Designing a minibinder against a glutaredoxin domain

A leucine on a loop of the target is the most distinctive residue of this site, with side chains from two binder helices gathered around it. The target is a glutaredoxin domain-containing protein from Lophotrochozoa, and the binder is a helical protein of 90 residues. All structures and binding outcomes here come from computer prediction, and none has been measured in an experiment.

Target sequence: MASAIPFVDYKIKQRKVLLFSKTFSPESSMVKSILSQYSLSDKDYEIVEIEKRQDCVQIENYFQFLCLDDSRAVPQLFIDGHYIGGAKQINLLQKSGELKRILKEAHALD

Starting binder: SSSEREEYIARQLVRVLAQIVEEAIEEGMSDEEFEKRMRRIARKILEHKVSLRVIIKKLKELAKEASPAEQRLINLIIRIFEKVDREASS

Computed backbone of the complex, before any changes:
Amino acid sequence: MASAIPFVDYKIKQRKVLLFSKTFSPESSMVKSILSQYSLSDKDYEIVEIEKRQDCVQIENYFQFLCLDDSRAVPQLFIDGHYIGGAKQINLLQKSGELKRILKEAHALD
Amino acid sequence: SSSEREEYIARQLVRVLAQIVEEAIEEGMSDEEFEKRMRRIARKILEHKVSLRVIIKKLKELAKEASPAEQRLINLIIRIFEKVDREASS
Repeated sequence: MASAIPFVDYKIKQRKVLLFSKTFSPESSMVKSILSQYSLSDKDYEIVEIEKRQDCVQIENYFQFLCLDDSRAVPQLFIDGHYIGGAKQINLLQKSGELKRILKEAHALD
Repeated sequence: SSSEREEYIARQLVRVLAQIVEEAIEEGMSDEEFEKRMRRIARKILEHKVSLRVIIKKLKELAKEASPAEQRLINLIIRIFEKVDREASS
């Protein structure tokens, strides 16, 4: 019942860069492609695929709450414990160069 | 701890509310549509057992550094959240 929220909050703290995703989501794939450009190490970067989890719906509901938007649940990116955004925001940050700055501040780049 | 988690969530929600303000300015959203959305958001925050007062406090701090256009909408959020908080506390 409350297991999805503690799980999400725990994972957010475990890695410098955390992506919640669904394997076959085109938006999730786009964000993975963007992040792959930075050569993030496996110890800093984790992808959590949620589609086969028993608590998938509860995780999606929590993200819709955190986004204040009922239309999208994945992808969701967290860096250094802070919510960064979904596909639209990540693309905007990439185009502006701001995503690189955020990753550097989190010490996720060489 | 429940207090640390509430503080964390409040910070995340304020970041999202700031983004909604910027989108509303860019799209020219009417005050009526904006208010309706903010009331729904306030109710959802209460449903998740997060204090509107904590969020209002953070919004007041955000407004100090905001542009005039942003301040107007942030102050509108504050007024709406204060009203919903009072209604829920009665």

That leucine is the target's Leu68, initially contacted by binder Leu13, Val16, Leu17 and Ile20 of helix 1 and Ile41 of helix 2. Nearby, binder Ile9 and His48 rest against target Phe65, while binder Tyr8 and Gln12 hydrogen-bond to the backbone of target Gly81 and Tyr83, respectively. Each step makes one or more mutations in the parent, the best binder so far, and is judged against it.

Step 1. Phenylalanine in place of Leu17, in helix 1, is predicted to destabilize the complex. Both side chains contact target Leu68, so the contacts alone do not explain the difference. A rigid ring may fit this spot less comfortably than leucine does. The parent is kept.

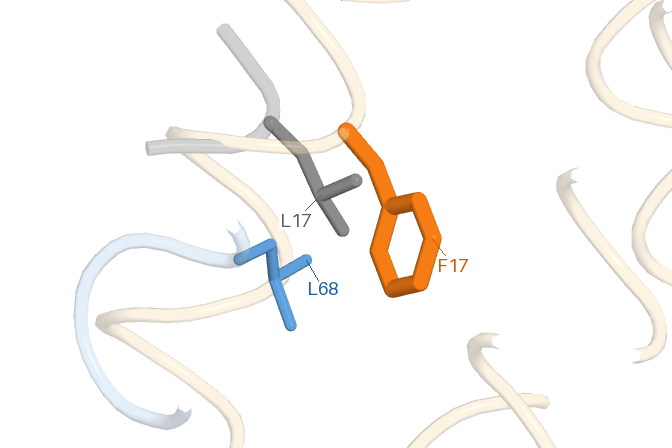
Phenylalanine in place of Leu17 beside target Leu68, with the old side chain gray, the new one orange and target residues blue. These views use one predicted model apiece and draw its polar contacts as dashes; the description keeps to bonds found in a majority of the models.

Step 2. Tyrosine in place of Leu17 is predicted to be very harmful. Leucine lies against target Leu68, but the tyrosine variant has no reliable placement on the target. Both aromatics fare worse than leucine, which suggests limited room, and the hydroxyl may add the cost of burying a polar group. Leu17 stays.

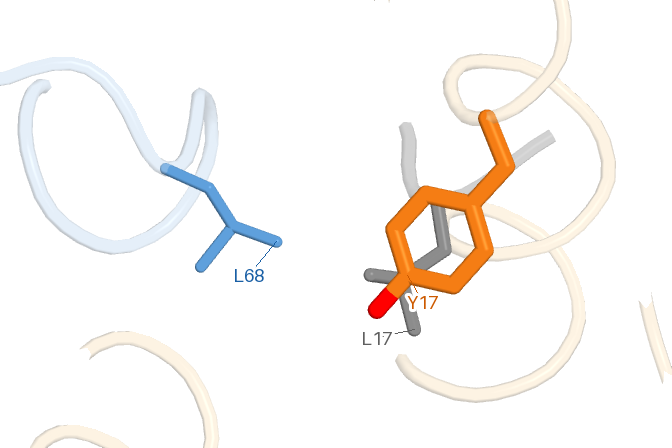
Tyrosine in place of Leu17 near target Leu68, with the variant laid onto the parent's pose.

Step 3. Histidine in place of Arg15, asparagine in place of Glu23, leucine in place of Arg37 and leucine in place of Ile41 are together predicted to destabilize the complex greatly. Of the original residues, only Ile41 sits firmly against the target, at Leu68; the others graze it. No dependable binding mode emerges, the blame cannot be divided, and the set is dropped.

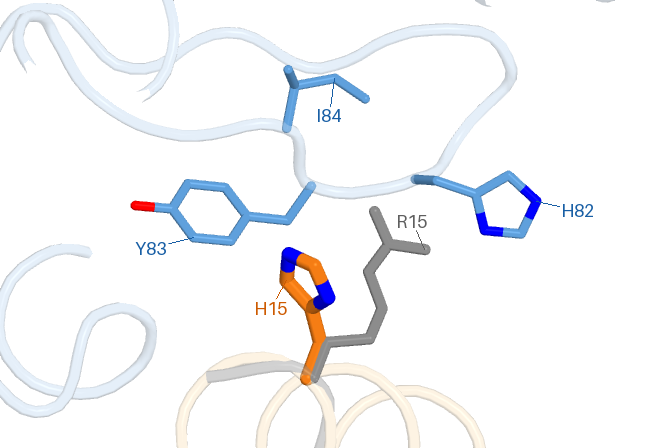
Histidine in place of Arg15 near target His82, Tyr83 and Ile84, with the variant overlaid on the parent's pose.

Step 4. Glutamine in place of Leu13, lysine in place of Ile41 and lysine in place of Glu65 are predicted to stabilize the complex. Leu13 made only nonpolar contacts, with target Phe65, Leu66 and Leu68. Gln13 keeps the Leu68 contact and hydrogen-bonds to the backbone of Phe65, while Lys41 both leans on target Leu68 and bonds to its backbone. Binder position 65, in helix 3, makes no lasting contact. Long side chains with polar tips plausibly cover the leucine while satisfying nearby backbone groups, though no mutation is tested alone. This variant becomes the parent.

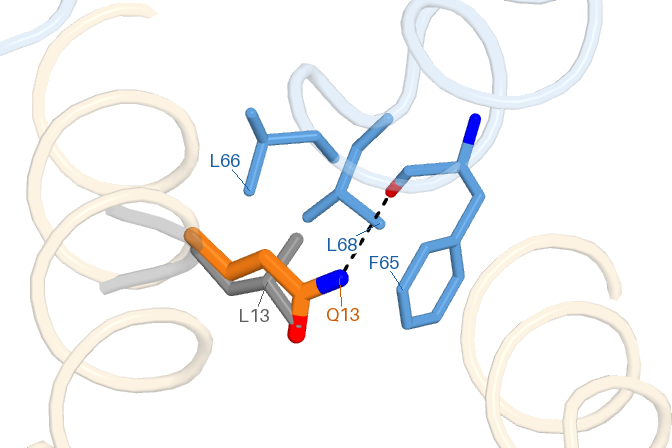
Glutamine in place of Leu13, with target Phe65, Leu66 and Leu68.

Step 5. Leucine in place of Ile45, in helix 2, is predicted to be severely harmful. Ile45 has contacted target Leu68 since step 4, and with its isomer the binder finds no convincing position. Since only the branching changes, shape probably matters here, either against the target or within the binder. Ile45 is retained.

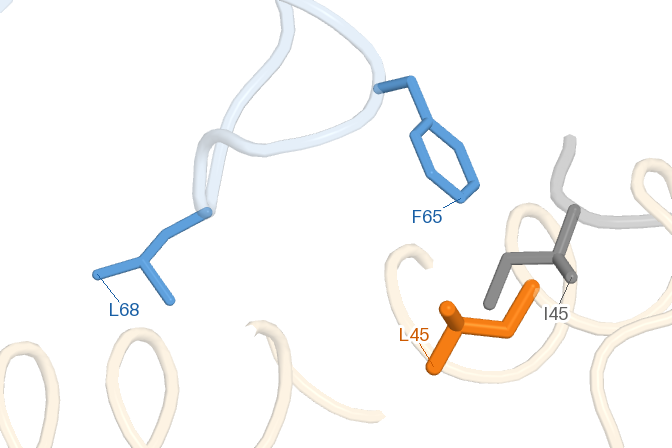
Leucine in place of Ile45, with target Phe65 and Leu68.

Step 6. With valine in place of Ile9, arginine in place of Lys60 and serine in place of Ala66, the prediction is a strongly destabilized complex. Ile9 covers target Phe65 and Leu66, whereas the other two positions have no steady partner on the target. Shortening Ile9 is the natural suspect, but the variant cannot be placed with confidence, and effects on the binder's fold remain possible. The parent stands.

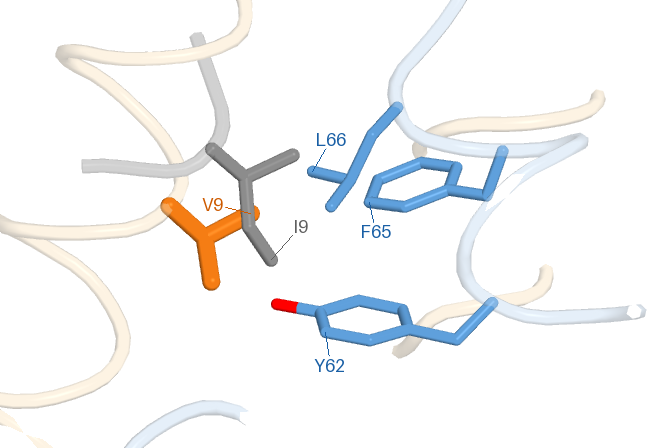
Valine in place of Ile9, with target Tyr62, Phe65 and Leu66.

Step 7. Methionine in place of Tyr8, leucine in place of Ile9, lysine in place of Arg40 and serine in place of Lys44 are predicted to be highly harmful as a group. Met8 loses the bond to the target's Gly81 backbone, Leu9 keeps target Phe65 but not Leu66, and Lys40 lacks arginine's salt bridge to target Asp70. The binder shifts, and its Gln13 and Leu17 slip off target Leu68. These losses probably add up, and nothing is carried forward.

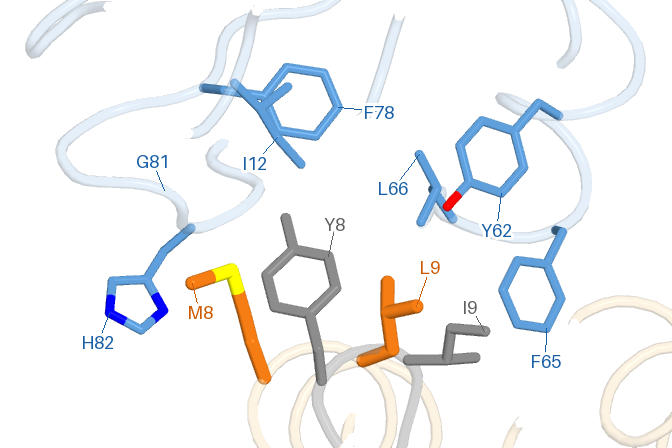
Leucine in place of Ile9 and methionine in place of Tyr8, with target residues including Phe65, Leu66 and Gly81.

Step 8. Phenylalanine in place of Tyr8, in helix 1, is predicted to be helpful. Without the hydroxyl, the bond to the target's Gly81 backbone goes, and the ring settles against target Asp9, Ile12 and Lys13. Binder Gln12 now bonds to Gly81 instead, although binder Arg40 loses its salt bridge to target Asp70. The ring seems to be worth more as a packing surface than as the carrier of a hydroxyl. Phe8 joins the parent.

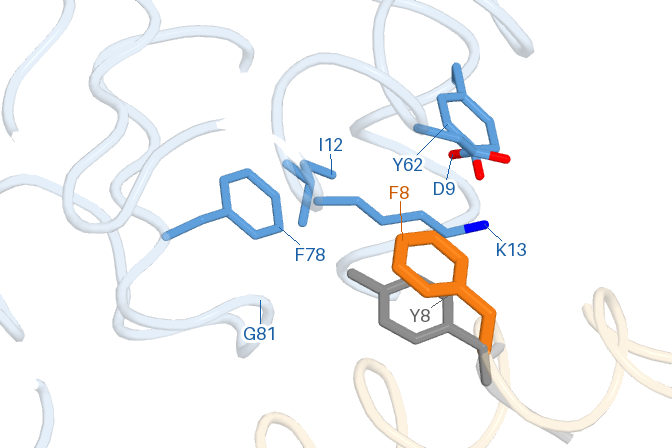
Phenylalanine in place of Tyr8, with target residues including Asp9, Ile12, Lys13 and Gly81.

Step 9. Alanine in place of Val16, isoleucine in place of Gln19, glutamate in place of Met29 and asparagine in place of His48 are predicted to stabilize the complex. Ala16 keeps target Cys67 and Tyr83 and adds Leu68, perhaps because a smaller group lets helix 1 approach more closely. Ile19 trades a bond to the target's Ile84 backbone for nonpolar contact with Tyr83, and still touches Gln89. Asn48 stays on target Phe65, and loop position 29 remains outside the interface. The credit cannot be separated, and all four mutations enter the parent.

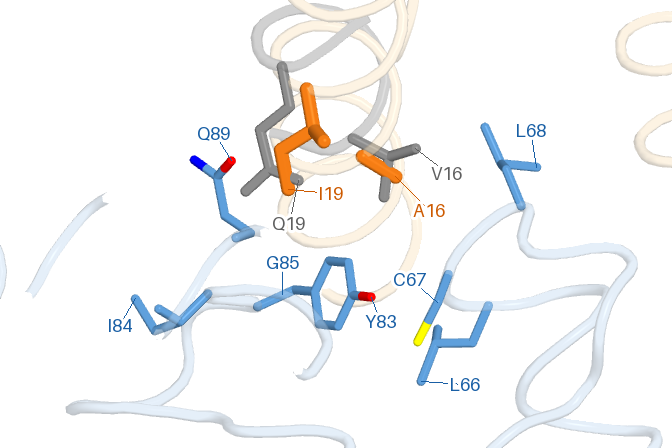
Alanine in place of Val16 and isoleucine in place of Gln19, with target residues including Cys67, Leu68, Tyr83 and Gln89.

Step 10. Asparagine in place of Gln12, in helix 1, is predicted to be harmless, with no real gain. Glutamine contacts target Leu66, Phe78, His82 and Tyr83 and bonds to the backbone of Gly81 and Tyr83. The shorter amide keeps only Leu66 and Tyr83, including the backbone bond to the latter. That may be the essential part, or new contacts from binder Phe8 and Gln13 to target Leu66 may compensate. The parent keeps Gln12.

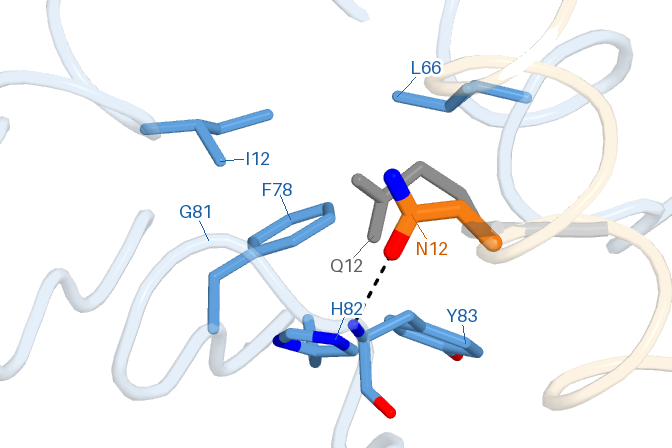
Asparagine in place of Gln12, with target Leu66, Phe78, Gly81, His82 and Tyr83.

Step 11. Glutamate in place of Gln12, arginine in place of Gln13, aspartate in place of Glu27 and valine in place of Ile45 are predicted to destabilize the complex markedly. Glu12 still bonds to the target's Tyr83 backbone and gains a bond to His82, but loses Gly81 and Phe78. Arg13 and Val45 preserve their predecessors' contacts, and Asp27 forms a salt bridge with target Lys88. However, binder Phe8 leaves target Asp9 and Lys13. Partly burying charges at binder positions 12 and 13 may be costly. The variant is discarded.

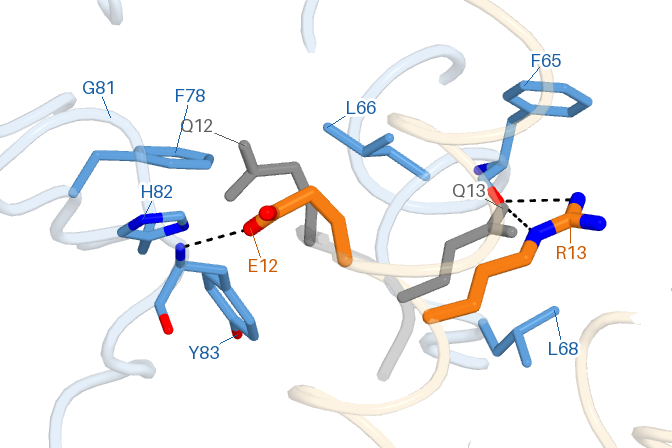
Glutamate in place of Gln12 and arginine in place of Gln13, with target residues including Phe65, Leu68, His82 and Tyr83.

Step 12. Tryptophan in place of Phe8, serine in place of Gln12 and leucine in place of Ala16 are predicted to do great harm. Trp8 and Leu16 keep their target partners, and Trp8 even bonds to the target's Gly81 backbone. Ser12, though, only brushes target Tyr83, and binder Gln13 and Leu17 part from target Leu68. Serine is probably too short, and the larger residues may displace the helix. The parent is unchanged.

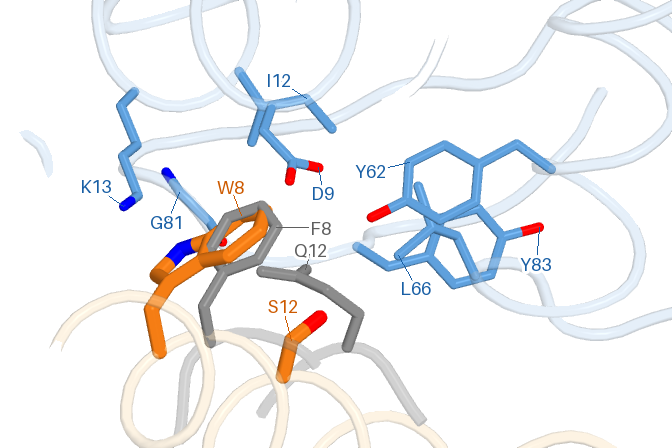
Tryptophan in place of Phe8 and serine in place of Gln12, with target residues including Asp9, Ile12, Gly81 and Tyr83.

Step 13. Isoleucine in place of Arg5, tyrosine in place of Phe8, aspartate in place of Leu17 and serine in place of Glu27 are predicted to destabilize the complex severely. No trustworthy arrangement is found. The set removes Arg5's salt bridge to target Asp9, reverses step 8 and puts a charge where Leu17 met target Leu68. Any of these could contribute, and none is adopted.

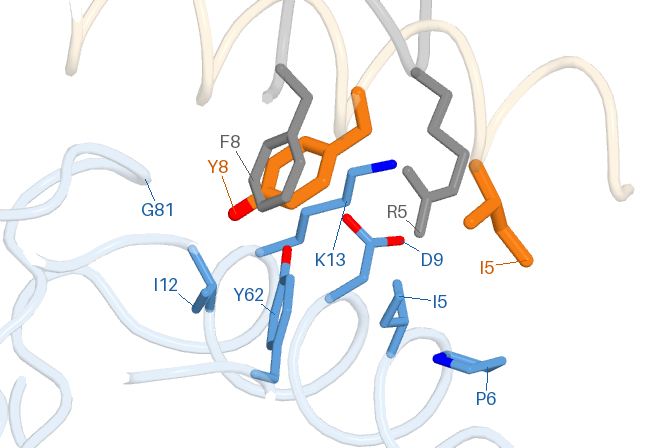
Tyrosine in place of Phe8 and isoleucine in place of Arg5, with target residues including Ile5, Asp9, Ile12 and Lys13.

Step 14. For lysine in place of Arg5, isoleucine in place of Gln12 and leucine in place of Lys44, the predicted effect is very harmful. Lys5 keeps its charge but not the salt bridge to target Asp9. Ile12 contacts target Leu66, Phe78 and Tyr83, yet its side chain cannot form hydrogen bonds, and position 44 remains marginal. Binder Gln13 and Ala16 also lose target Leu68. Nonpolar contact at position 12 may be a poor substitute for an amide. The parent remains.

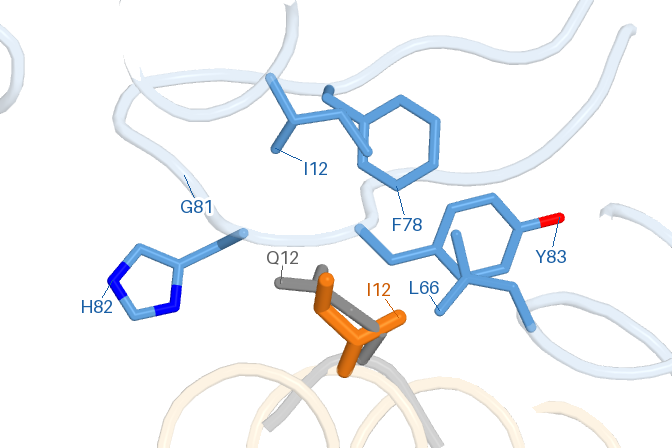
Isoleucine in place of Gln12, with target residues including Leu66, Phe78, Gly81 and Tyr83.

Step 15. Valine in place of Arg5, threonine in place of Gln13 and aspartate in place of Lys41 are predicted to destabilize the complex sharply. The binder adopts another pose, with Val5 against target Asp80, His82, Ile102, Glu105 and Ala106. The bonds to the target's Phe65 and Leu68 backbone vanish, as do the salt bridges from Arg5 to target Asp9 and from Lys41 to target Asp70. These polar links probably help orient the binder. The set is rejected.

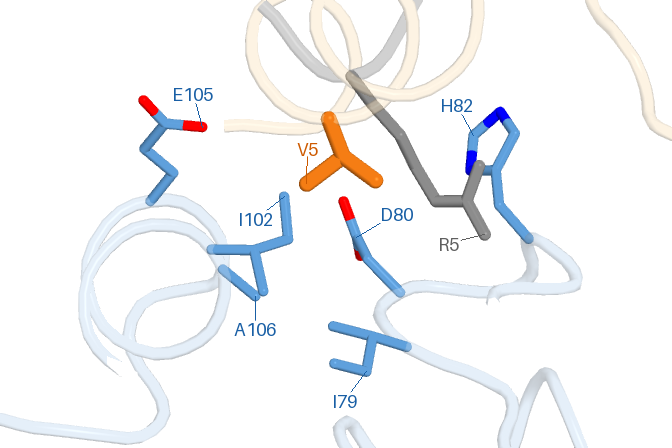
Valine in place of Arg5 near target Asp80, His82, Ile102, Glu105 and Ala106, with the parent laid onto the variant's pose.

Step 16. Leucine in place of Gln12, tyrosine in place of Arg15, leucine in place of Ile19 and glutamine in place of Lys41 are predicted to be strongly harmful. Leu12 forfeits the bonds to the target's Gly81 and Tyr83 backbone, Tyr15 moves from target Tyr83 to His82, and Leu19 loses target Gln89. Gln41 bonds to the backbone of target Phe65 instead of Leu68 and cannot form a salt bridge. As in step 14, losing the amide at position 12 is a plausible but unisolated cause. The parent is retained.

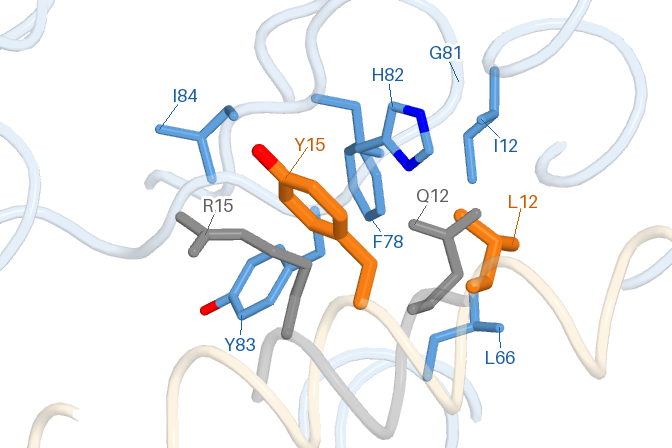
Leucine in place of Gln12 and tyrosine in place of Arg15, with target residues including Phe78, Gly81, His82 and Tyr83.

Step 17. Alanine in place of Glu6 is predicted to be harmless, leaving the complex about as stable as before. Neither residue has a steady target contact, and both suit helix 1, so little change is expected. The mutation is not kept.

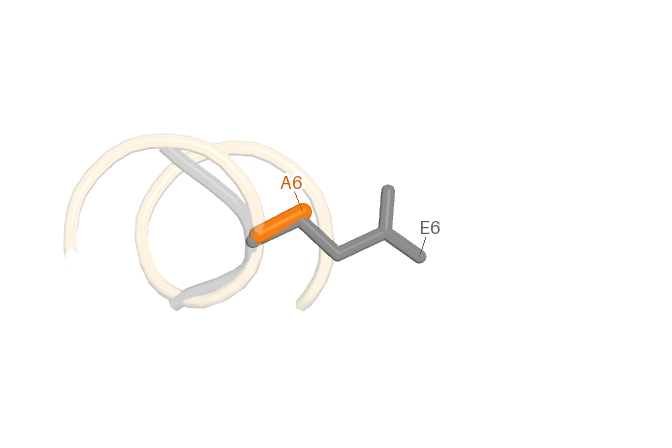
Alanine in place of Glu6, with no target residue near enough to draw.

Step 18. Glutamate in place of Arg11, glycine in place of Arg15, serine in place of Glu22 and methionine in place of Leu76 are predicted to be harmless overall, though not helpful. Glu11 keeps the contact with target His82 and adds a hydrogen bond, while binder positions 12 and 15 loosen their packing against target Tyr83. Ser22 and Met76 make no lasting contact. Either these positions are tolerant or gains offset losses, and the parent stays.

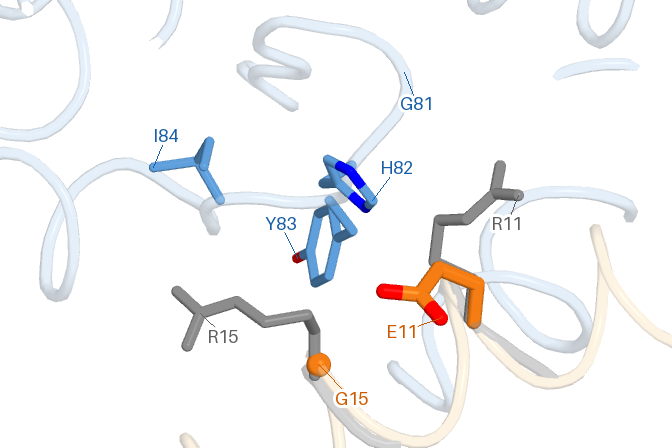
Glutamate in place of Arg11 and glycine in place of Arg15, with target Gly81, His82, Tyr83 and Ile84.

The best design is the parent from step 9, which carries the mutations of steps 4, 8 and 9. It is predicted to form a far more stable complex than the starting binder, and its interface is modelled with confidence.

Final binder: SSSEREEFIARQQVRALAIIVEEAIEEGESDEEFEKRMRRKARKILENKVSLRVIIKKLKELAKKASPAEQRLINLIIRIFEKVDREASS

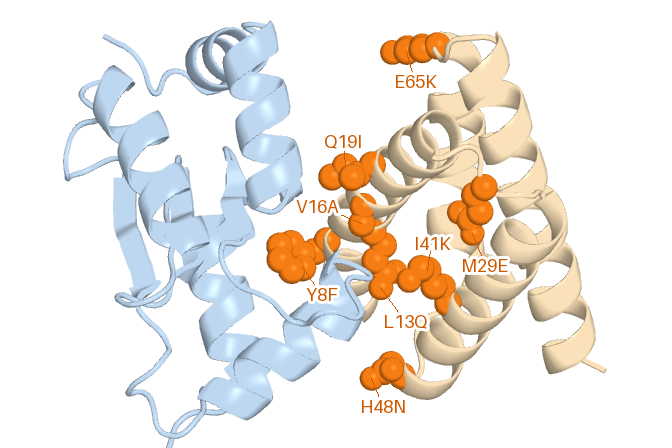
The whole final complex, with the target pale blue, the binder pale orange and side chains that differ from the start as orange spheres.

The predictions favor a binder that covers the target's Phe65 to Leu68 stretch and Tyr83 with closely fitting side chains. Single mutations give the firmest lessons: phenylalanine at binder position 8, leucine over aromatics at 17, isoleucine over leucine at 45, and a neutral amide of either length at 12, where it reaches the target's backbone.

Grouped mutations more tentatively favor Gln13 and Lys41 for combining packing with backbone hydrogen bonds, Ile9 against target Phe65 and Leu66, small Ala16 and nonpolar Ile19 against target Tyr83, and Arg5 paired with target Asp9. Binder position 6 appears tolerant, as perhaps do 11 and 15. The predictions disfavor rings at position 17 and sets of mutations that remove the amide at 12, shorten the side chain at 9 or 41, or pull helix 1 away from target Leu68.